Side-chain replacements in an antibody Fv against a Bacteroides DUF4959 domain-containing protein

A surface that mixes exposed backbone, charged groups and hydrocarbon poses a chemical problem: a binder must replace the water it strips from polar atoms while also covering the nonpolar ones. This site on a Bacteroides DUF4959 domain-containing protein, formed from strands and adjoining loops, was such a surface.

Target sequence: MKKVIYFILCSFTVLINISCEGMDENYKDYRDEHPTYSPAVTEVNAISPEAGSLTLTWTFPKTDRIKSVEIVYKESSTKSESVEVGMKTEYTLSGLLLQSYTFEIYTIDIYGNRSIPIIKNYTPIPGREG

Starting Fv: VH: QVQLLESGAELARPGASVKLSCKASGYTADNYYIQWVRQRPGQGLEWIGAINADTGRTRYSQKFKGKATLTADTSSSTASMQLSSLASEDSAVYYCARGGRLKLYWGQGTSVTVSS VL: DIQMTQSPSSLSASLGGKVTITCKANQDISKALAWYQHKPGKGPRLLIYYTSYLQSGISSRFSGSGSGRDYSFSISNLEPEDAATYYCLQQYDYPLTFGGGTKLEIK

The two are predicted to dock like this:
């Protein structure tokens, strides 16, 4: 009921603006209980083109909502790195230790929502998975 | 092969500042680090700091905090180090190197001489 | 901070011989150690990375080994161009720290 009234009233005139504010409050309550997630990427993979490097790859779902991809990983025991790479479908990191790294891959949509992360482990050694 | 082109030798007076530059080429990774190292006459190598050339994030040796300021310009593939409040002990050869926690590829070095 | 103790500080050896240089860390560095050759007027040259990996284009006369805190570097069949100062560098954690260096002279 409240969402229908808000939608209808926002379609008309300046005087309806007061009613649109009420619908915004109702939408706000709905958002607080049910967070909105950006659509996640799929087919997250990696290759190591040389020791200490990883090229991460992914596929976007069919949508125009996504504006960027964010890559998060622990660069050291005390520091995480976060990199926003725009609408790229691949990204190459270098200078990594020859150890397993845990990557969290998010999308960020045009509304500023983050996806649930895709979590993968990769080792920057050529010819290796995980 | 990675190439590093460093700025030329500097002669400075005590209390002045100098800015050293380092341009990386022949490199294809999206994310990379530039390390800065010095060698004073008759001394070993000293690590100064590092910058992530993609994100601009920096780390400094405690000894060089306030002395060195690292910057990077991704569009020109150039990293820079400013040395401030120069004193005679800052006379050294300064190196930039490309690489992170695995291995380093080094420049030829830039001499800085501080004299009154 | 991680401290690297490099030994010896200098050494002299004959052509065709073999030398070994050591670096000891004050904590486990998980093989994240590299060896560099440094000659006057030039930038350091990478020889060995991650303890034992030979850099592309470097002679197999150079080798490295070790684990934990204890690391070794060797040059076999010494040639005149091997006269240089050699440094280990731990790259396990910041701040990155060098060994004190080993000056090698060829008789």
């Amino acid at each position: 009921m409240k969402k229908v009234i808000y939608f209808i009233l926002c379609s008309f005139t300046v005087l309806i603006n007061i009613s649109c504010e009420g619908m915004d409050e109702n939408y706000k309550d709905y958002r607080d209980e049910h967070p909105t997630y950006s659509p996640a990427v799929t087919e997250v993979n990696a290759i190591s083109p040389e020791a200490g490097s990883l090229t991460l790859t992914w596929t976007f779902p069919k949508t125009d909502r996504i504006k960027s991809v964010e890559i998060v990983y622990k660069e050291s025991s005390t520091k995480s790195e976060s990199v926003e790479v725009g609408m790229k479908t691949e990204y190459t990191l270098s200078g990594l230790l020859l150890q397993s790294y845990t990557f969290e891959i998010y999308t960020i949509d045009i509304y500023g929502n983050r996806s649930i992360p895709i979590i993968k482990n990769y080792t920057p050694i050529p010819g290796r998975e995980g | 092969q990675v190439q590093l082109l460093e700025s030329g030798a500097e002669l400075a007076r005590p209390g002045a500042s100098v800015k050293l530059s380092c341009k990386a080429s022949g490199y294809t990774a999206d994310n990379y680090y530039i390390q800065w190292v010095r060698q004073r006459p008759g001394q070993g190598l000293e690590w100064i700091g590092a910058i992530n050339a993609d994100t601009g994030r920096t780390r400094y040796s405690q000894k060089f905090k306030g002395k060195a300021t690292l910057t990077a310009d991704t569009s020109s593939s150039t990293a820079s180090m400013q040395l401030s409040s120069l004193a005679s002990e800052d006379s050294a050869v300064y190196y930039c190197a490309r690489g992170g926690r695995l291995k380093l590829y080094w420049g030829q070095g830039t001499s800085v001489t501080v004299s009154s | 901070d991680i401290q690297m103790t490099q030994s010896p500080s200098s050494l002299s050896a004959s052509l065709g011989g073999k030398v070994t240089i050591t670096c000891k860390a004050n904590q486990d560095i998980s093989k994240a150690l590299a060896w560099y050759q440094h000659k006057p007027g030039k930038g350091p040259r990478l020889l060995i990375y991650y303890t034992s990996y030979l850099q592309s284009g470097i002679s197999s006369r150079f080798s490295g080994s070790g684990s934990g805190r204890d690391y070794s570097f060797s040059i076999s069949n010494l040639e005149p161009e091997d006269a240089a100062t050699y440094y280990c560098l731990q790259q396990y954690d910041y701040p990155l720290t060098f060994g004190g260096g080993t000056k090698l002279e060829i008789k």

All structures and effects on binding were computed, and none was measured. Numbering runs sequentially along each chain rather than following an antibody scheme. Binder residues are labelled heavy or light, and each variant was compared with the parent sequence, the best design up to that point.

At the start, heavy CDR-H1 lay along target Y91 to S94, CDR-H2 faced target E75, K79 and E81, and CDR-H3 and light CDR-L2 met the loop ending at target L98.

1. The first variant combined A to M at heavy position 53, K to N at light position 31 and Q to N at light position 55. Predicted affinity rose. None of these positions contacted the target consistently, before or after. Heavy D54 gained close contact with target Y91, suggesting an indirect effect, but no single replacement could be credited. This variant became the parent sequence.

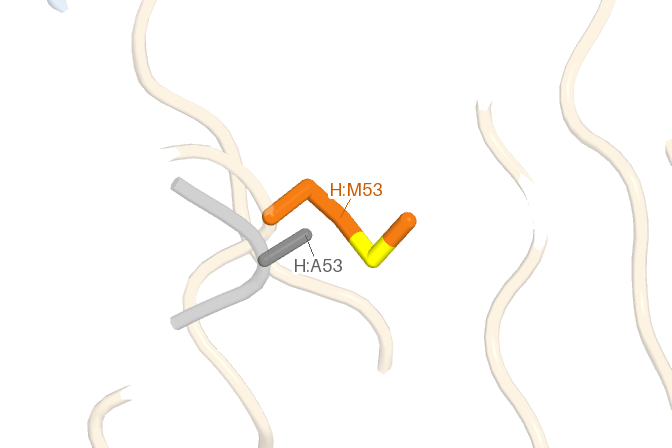
Heavy A53M, with no target residue near enough to draw; close-ups show old side chains in gray, new ones in orange and target residues in blue. Dashes in these pictures mark polar contacts in a single prediction; some don't hold up in repeat predictions, and the text doesn't count them.

2. Replacement of G to Y at heavy position 100, in CDR-H3, was predicted to be severely damaging. The glycine had only grazed target G95, and with tyrosine the complex could not be modelled reliably. Glycine fits tight spaces and permits unusual backbone angles, so the ring may have crowded the interface or distorted the loop.

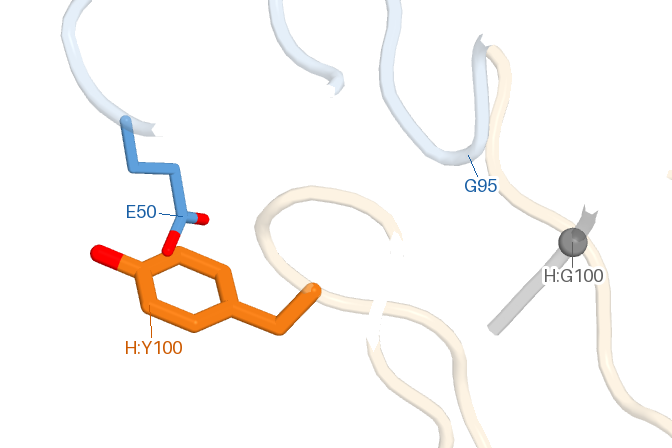
Heavy G100Y laid onto the parent pose, with target E50 and G95.

3. With R to T at heavy position 59, L to I at heavy position 102 and Y to V at light position 50, predicted affinity fell sharply. No dependable binding arrangement emerged. Heavy R59 had formed a salt bridge with target E75, heavy L102 had rested against target A51 and L98, and light Y50 had covered target L98 and hydrogen-bonded to its backbone. Lost charge, altered branching or the missing ring could each have contributed.

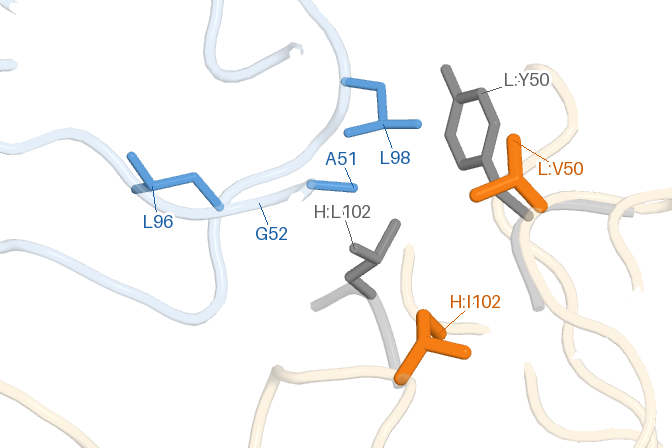
Heavy L102I and light Y50V laid onto the parent pose, with target A51, G52, L96 and L98.

4. This variant carried G to N at heavy position 100, L to M at heavy position 102 and Y to M at light position 50. It ranked far worse. Heavy N100 hydrogen-bonded to target S94, heavy M102 met target G95 instead of A51 and L98, and light M50 touched target L98 without tyrosine's hydrogen bond. The Fv shifted, and heavy D30 and N31 lost their backbone pairing with target T92. The new contacts apparently did not repay these losses.

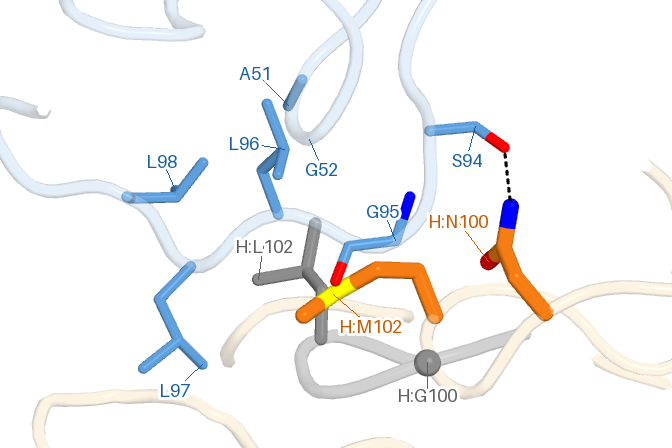
Heavy L102M and G100N, with target A51, G52 and S94 through L98.

5. Predicted binding was greatly reduced by D to Y at heavy position 54, together with D to Y at light position 93 and Y to E at light position 94. The Fv's placement became uncertain. The two aspartates had hydrogen-bonded to target Y91 and S77, respectively, while light Y94 had brushed target E75. Bulky rings may have disrupted those bonds, and the new glutamate may have repelled target E75, but the effects were not separated.

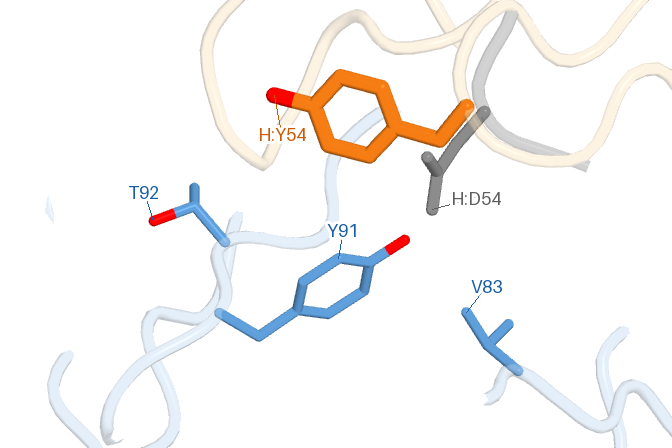
Heavy D54Y laid onto the parent pose, with target V83, Y91 and T92.

6. A single replacement, N to D at heavy position 31, decreased predicted affinity steeply and left no trustworthy model of the complex. This CDR-H1 asparagine had hydrogen-bonded to target Y91, nestled against Y91 and L93, and paired its backbone with target T92 and S94. Aspartate has nearly the same shape, but it is charged and its side chain cannot donate a hydrogen bond. Burying that charge was probably costly.

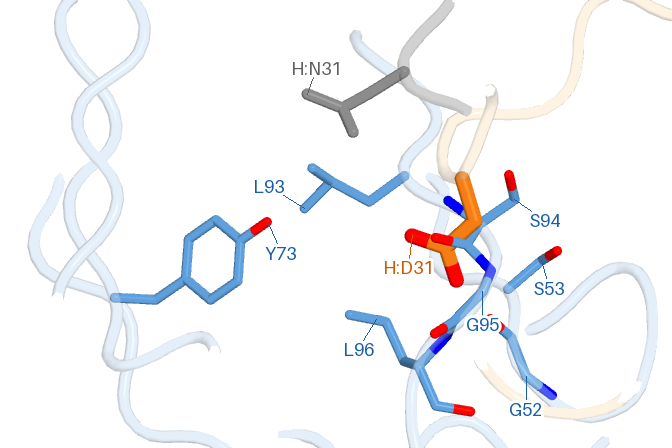
Heavy N31D laid onto the parent pose, with target G52, S53, Y73 and L93 through L96.

7. Combining D to S at heavy position 30, R to Y at heavy position 101 and Y to R at light position 92 was predicted to be highly damaging. Where the Fv would sit was unclear. Heavy D30 and R101 had formed salt bridges with target K88 and E75, respectively, which neutral side chains could not reproduce. Light Y92 had only skimmed target L97. The lost charge pairs were plausible causes, although neither was isolated here.

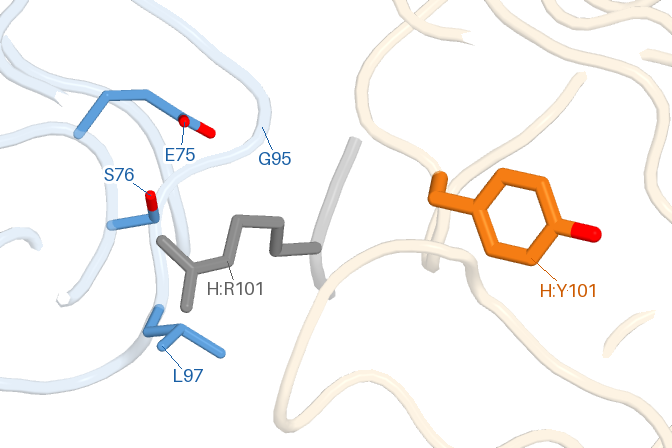
Heavy R101Y laid onto the parent pose, with target E75, S76, G95 and L97.

8. Three heavy-chain replacements, N to G at position 31, Y to F at position 32 and R to N at position 57, ranked worse. Heavy G31 kept the backbone bonds to target T92 and S94 but lost the side-chain contacts with Y91 and L93. Heavy F32, like the tyrosine, hardly reached target S94. Heavy N57 exchanged a salt bridge with target E81 for a hydrogen bond. Backbone pairing thus survived without asparagine, though the variant as a whole fell short.

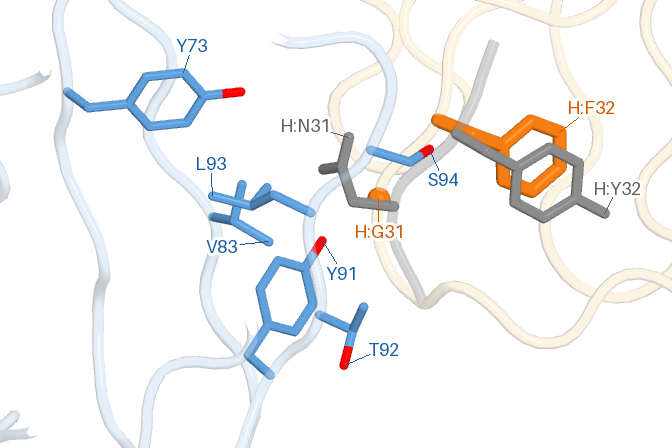
Heavy N31G and Y32F, with target Y73, V83 and Y91 through S94.

9. Replacement of L to F at light position 96, in CDR-L3, improved predicted binding. Neither side chain held a lasting contact with the target. Heavy R101 and light Y50 even lost hydrogen bonds to the backbone of target E75 and L98, respectively, so the contacts did not explain the gain. This position usually lies between the variable domains, where a ring might support the loops better. The variant became the parent sequence.

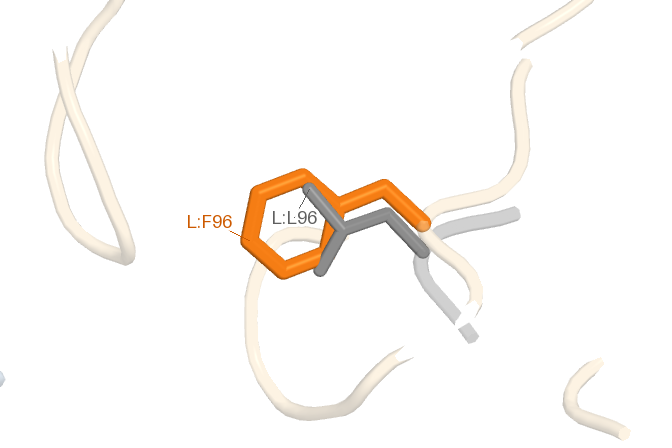
Light L96F, with no target residue near enough to draw.

10. When N to E at heavy position 31 accompanied R to S at heavy position 57 and R to M at heavy position 101, predicted affinity fell drastically. No credible placement was found. The arginines had paired with target E81 and E75, respectively, and glutamate brought negative charge to the position beside target L93 where aspartate had fared poorly. Any of these changes might have been responsible.

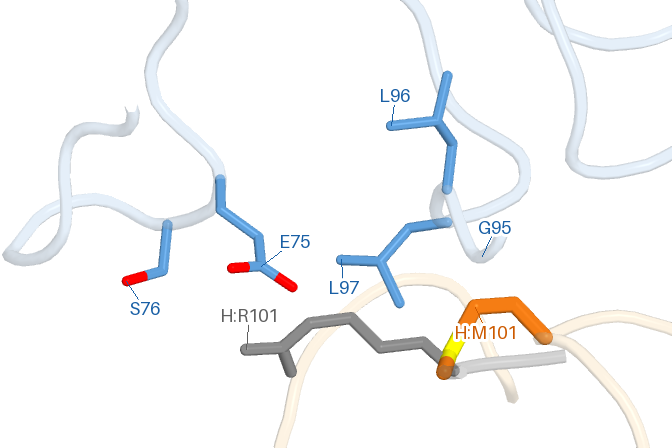
Heavy R101M, with target E75, S76, G95, L96 and L97.

11. Predicted affinity decreased with Y to G at light position 53, in CDR-L2. The tyrosine had made only marginal contact with target L98, and glycine kept none. Light Y50 regained its hydrogen bond to that residue's backbone, yet this did not rescue the variant. The ring may have helped shelter the leucine, or glycine may have loosened the loop.

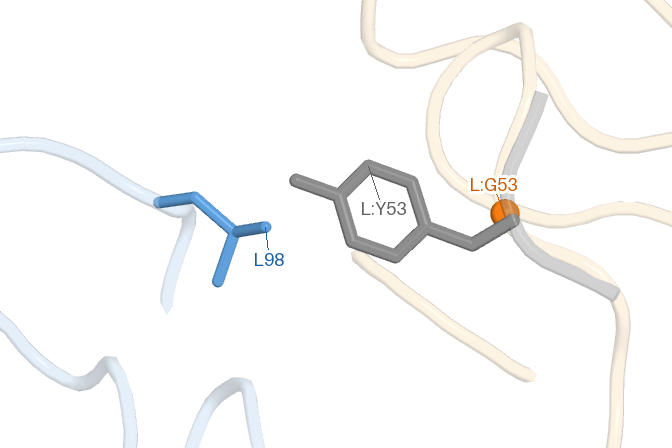
Light Y53G, with target L98.

12. On its own, R to Y at heavy position 101 ranked far worse, and the modelled complex was unreliable. Arginine had formed a salt bridge with target E75, lain against target L97 and paired its backbone with target G95. Its flexible hydrocarbon stem and positive tip appeared suited to this mixed patch, consistent with the poor results of every variant carrying tyrosine or methionine here.

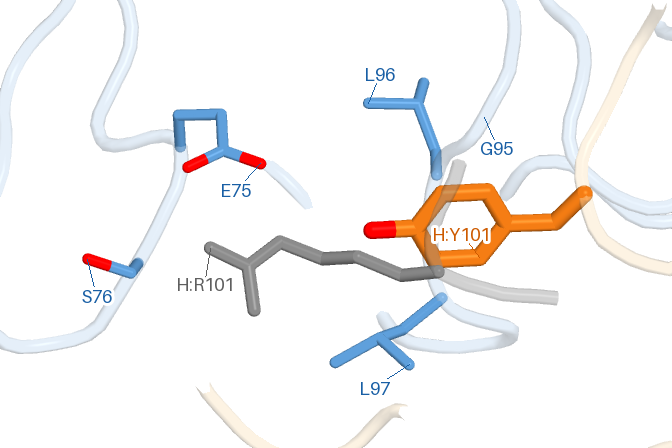
Heavy R101Y laid onto the parent pose, with target E75, S76, G95, L96 and L97.

13. The replacement Y to T at light position 50 strongly reduced predicted binding. Tyrosine had pressed against target L98, whereas threonine scarcely reached it, and light Y92 also lost contact with target L97. Since the parent sequence already lacked the hydrogen bond from light Y50, the broad aromatic face was probably what mattered. Variants containing valine or methionine here had also ranked far worse.

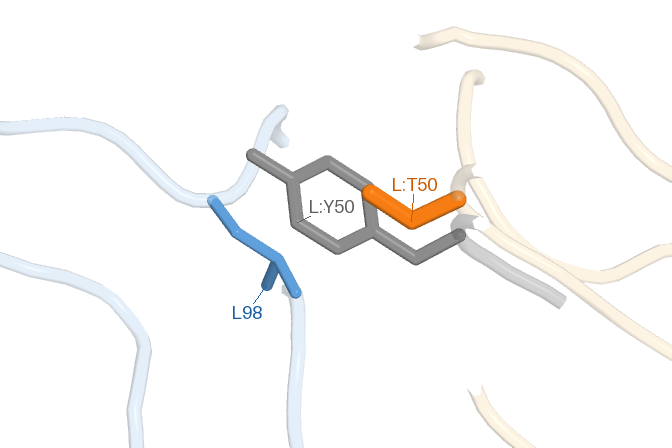
Light Y50T, with target L98.

14. Changing G to S at heavy position 100 lowered predicted affinity. Serine contacted target E50 and S94 and hydrogen-bonded to the backbone of target A51, all beyond glycine's reach. However, heavy R101 switched its backbone pairing from target G95 to S94, and heavy L102 left target A51. Even a small side chain seemed to displace CDR-H3, in keeping with the larger penalties for variants containing tyrosine or asparagine here.

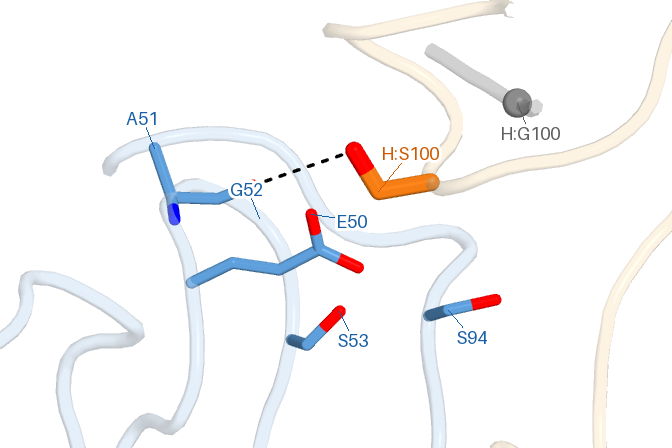
Heavy G100S, with the parent laid onto the new pose and target E50, A51, G52, S53 and S94.

15. A variant with D to Y at heavy position 30, Y to H at heavy position 32 and L to V at heavy position 102 ranked much worse. The Fv moved, and heavy Y30 lay against target P49, abandoning aspartate's contacts with target K88, Y91 and T92. Heavy H32 bonded to target T92 and S94, but heavy N31 lost target Y91 and its backbone pairing with T92. Heavy V102 still met target A51 and L98, suggesting that the trouble lay mainly in CDR-H1.

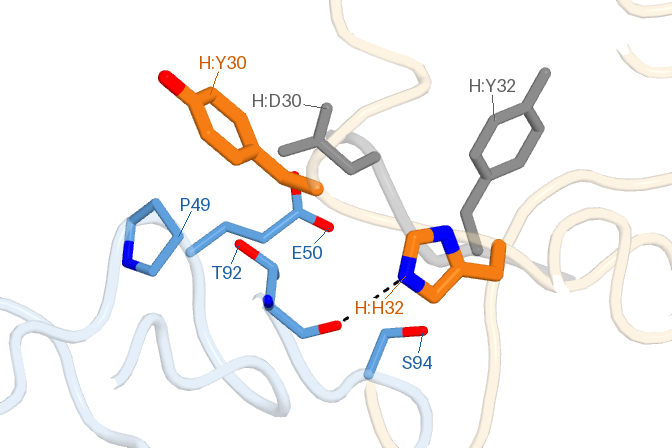
Heavy D30Y and Y32H, with the parent laid onto the new pose and target P49, E50, T92 and S94.

The best design was variant 9, which carried heavy M53 and light N31, N55 and F96. It ranked far better than the start, and its interface was modelled with confidence.

Final Fv: VH: QVQLLESGAELARPGASVKLSCKASGYTADNYYIQWVRQRPGQGLEWIGAINMDTGRTRYSQKFKGKATLTADTSSSTASMQLSSLASEDSAVYYCARGGRLKLYWGQGTSVTVSS VL: DIQMTQSPSSLSASLGGKVTITCKANQDISNALAWYQHKPGKGPRLLIYYTSYLNSGISSRFSGSGSGRDYSFSISNLEPEDAATYYCLQQYDYPFTFGGGTKLEIK

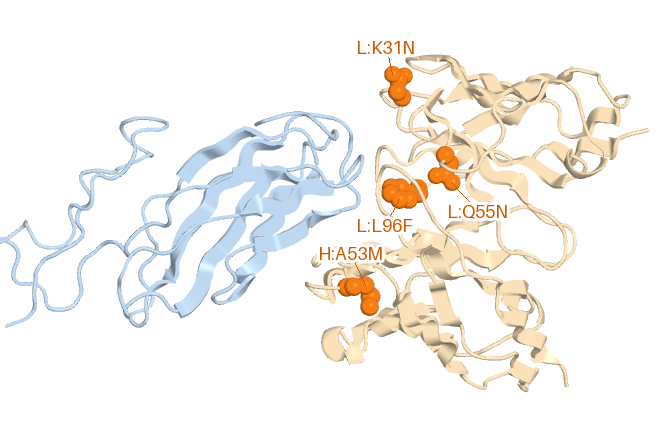
The final complex, with the target in pale blue, the Fv in pale orange and side chains differing from the start as orange spheres.

For this target, the predictions favored backbone pairing with target T92 and S94, a neutral amide at heavy 31, glycine at heavy 100, arginine at heavy 101 opposite target E75, and aromatic cover for target L98 from light Y50, assisted by light Y53. Support was less direct for acidic heavy D30 and D54 beside target K88 and Y91, basic heavy R57 and R59 facing target E81 and E75, and nonpolar heavy L102, because these were changed only in combinations.

The predictions argued against negative charge at heavy 31, a side chain at heavy 100, loss of charge at heavy 101, smaller residues at light 50 or 53, and new hydrogen bonds gained by disturbing existing backbone pairing. They favored keeping the contact residues intact and making replacements at supporting positions, such as phenylalanine at light 96.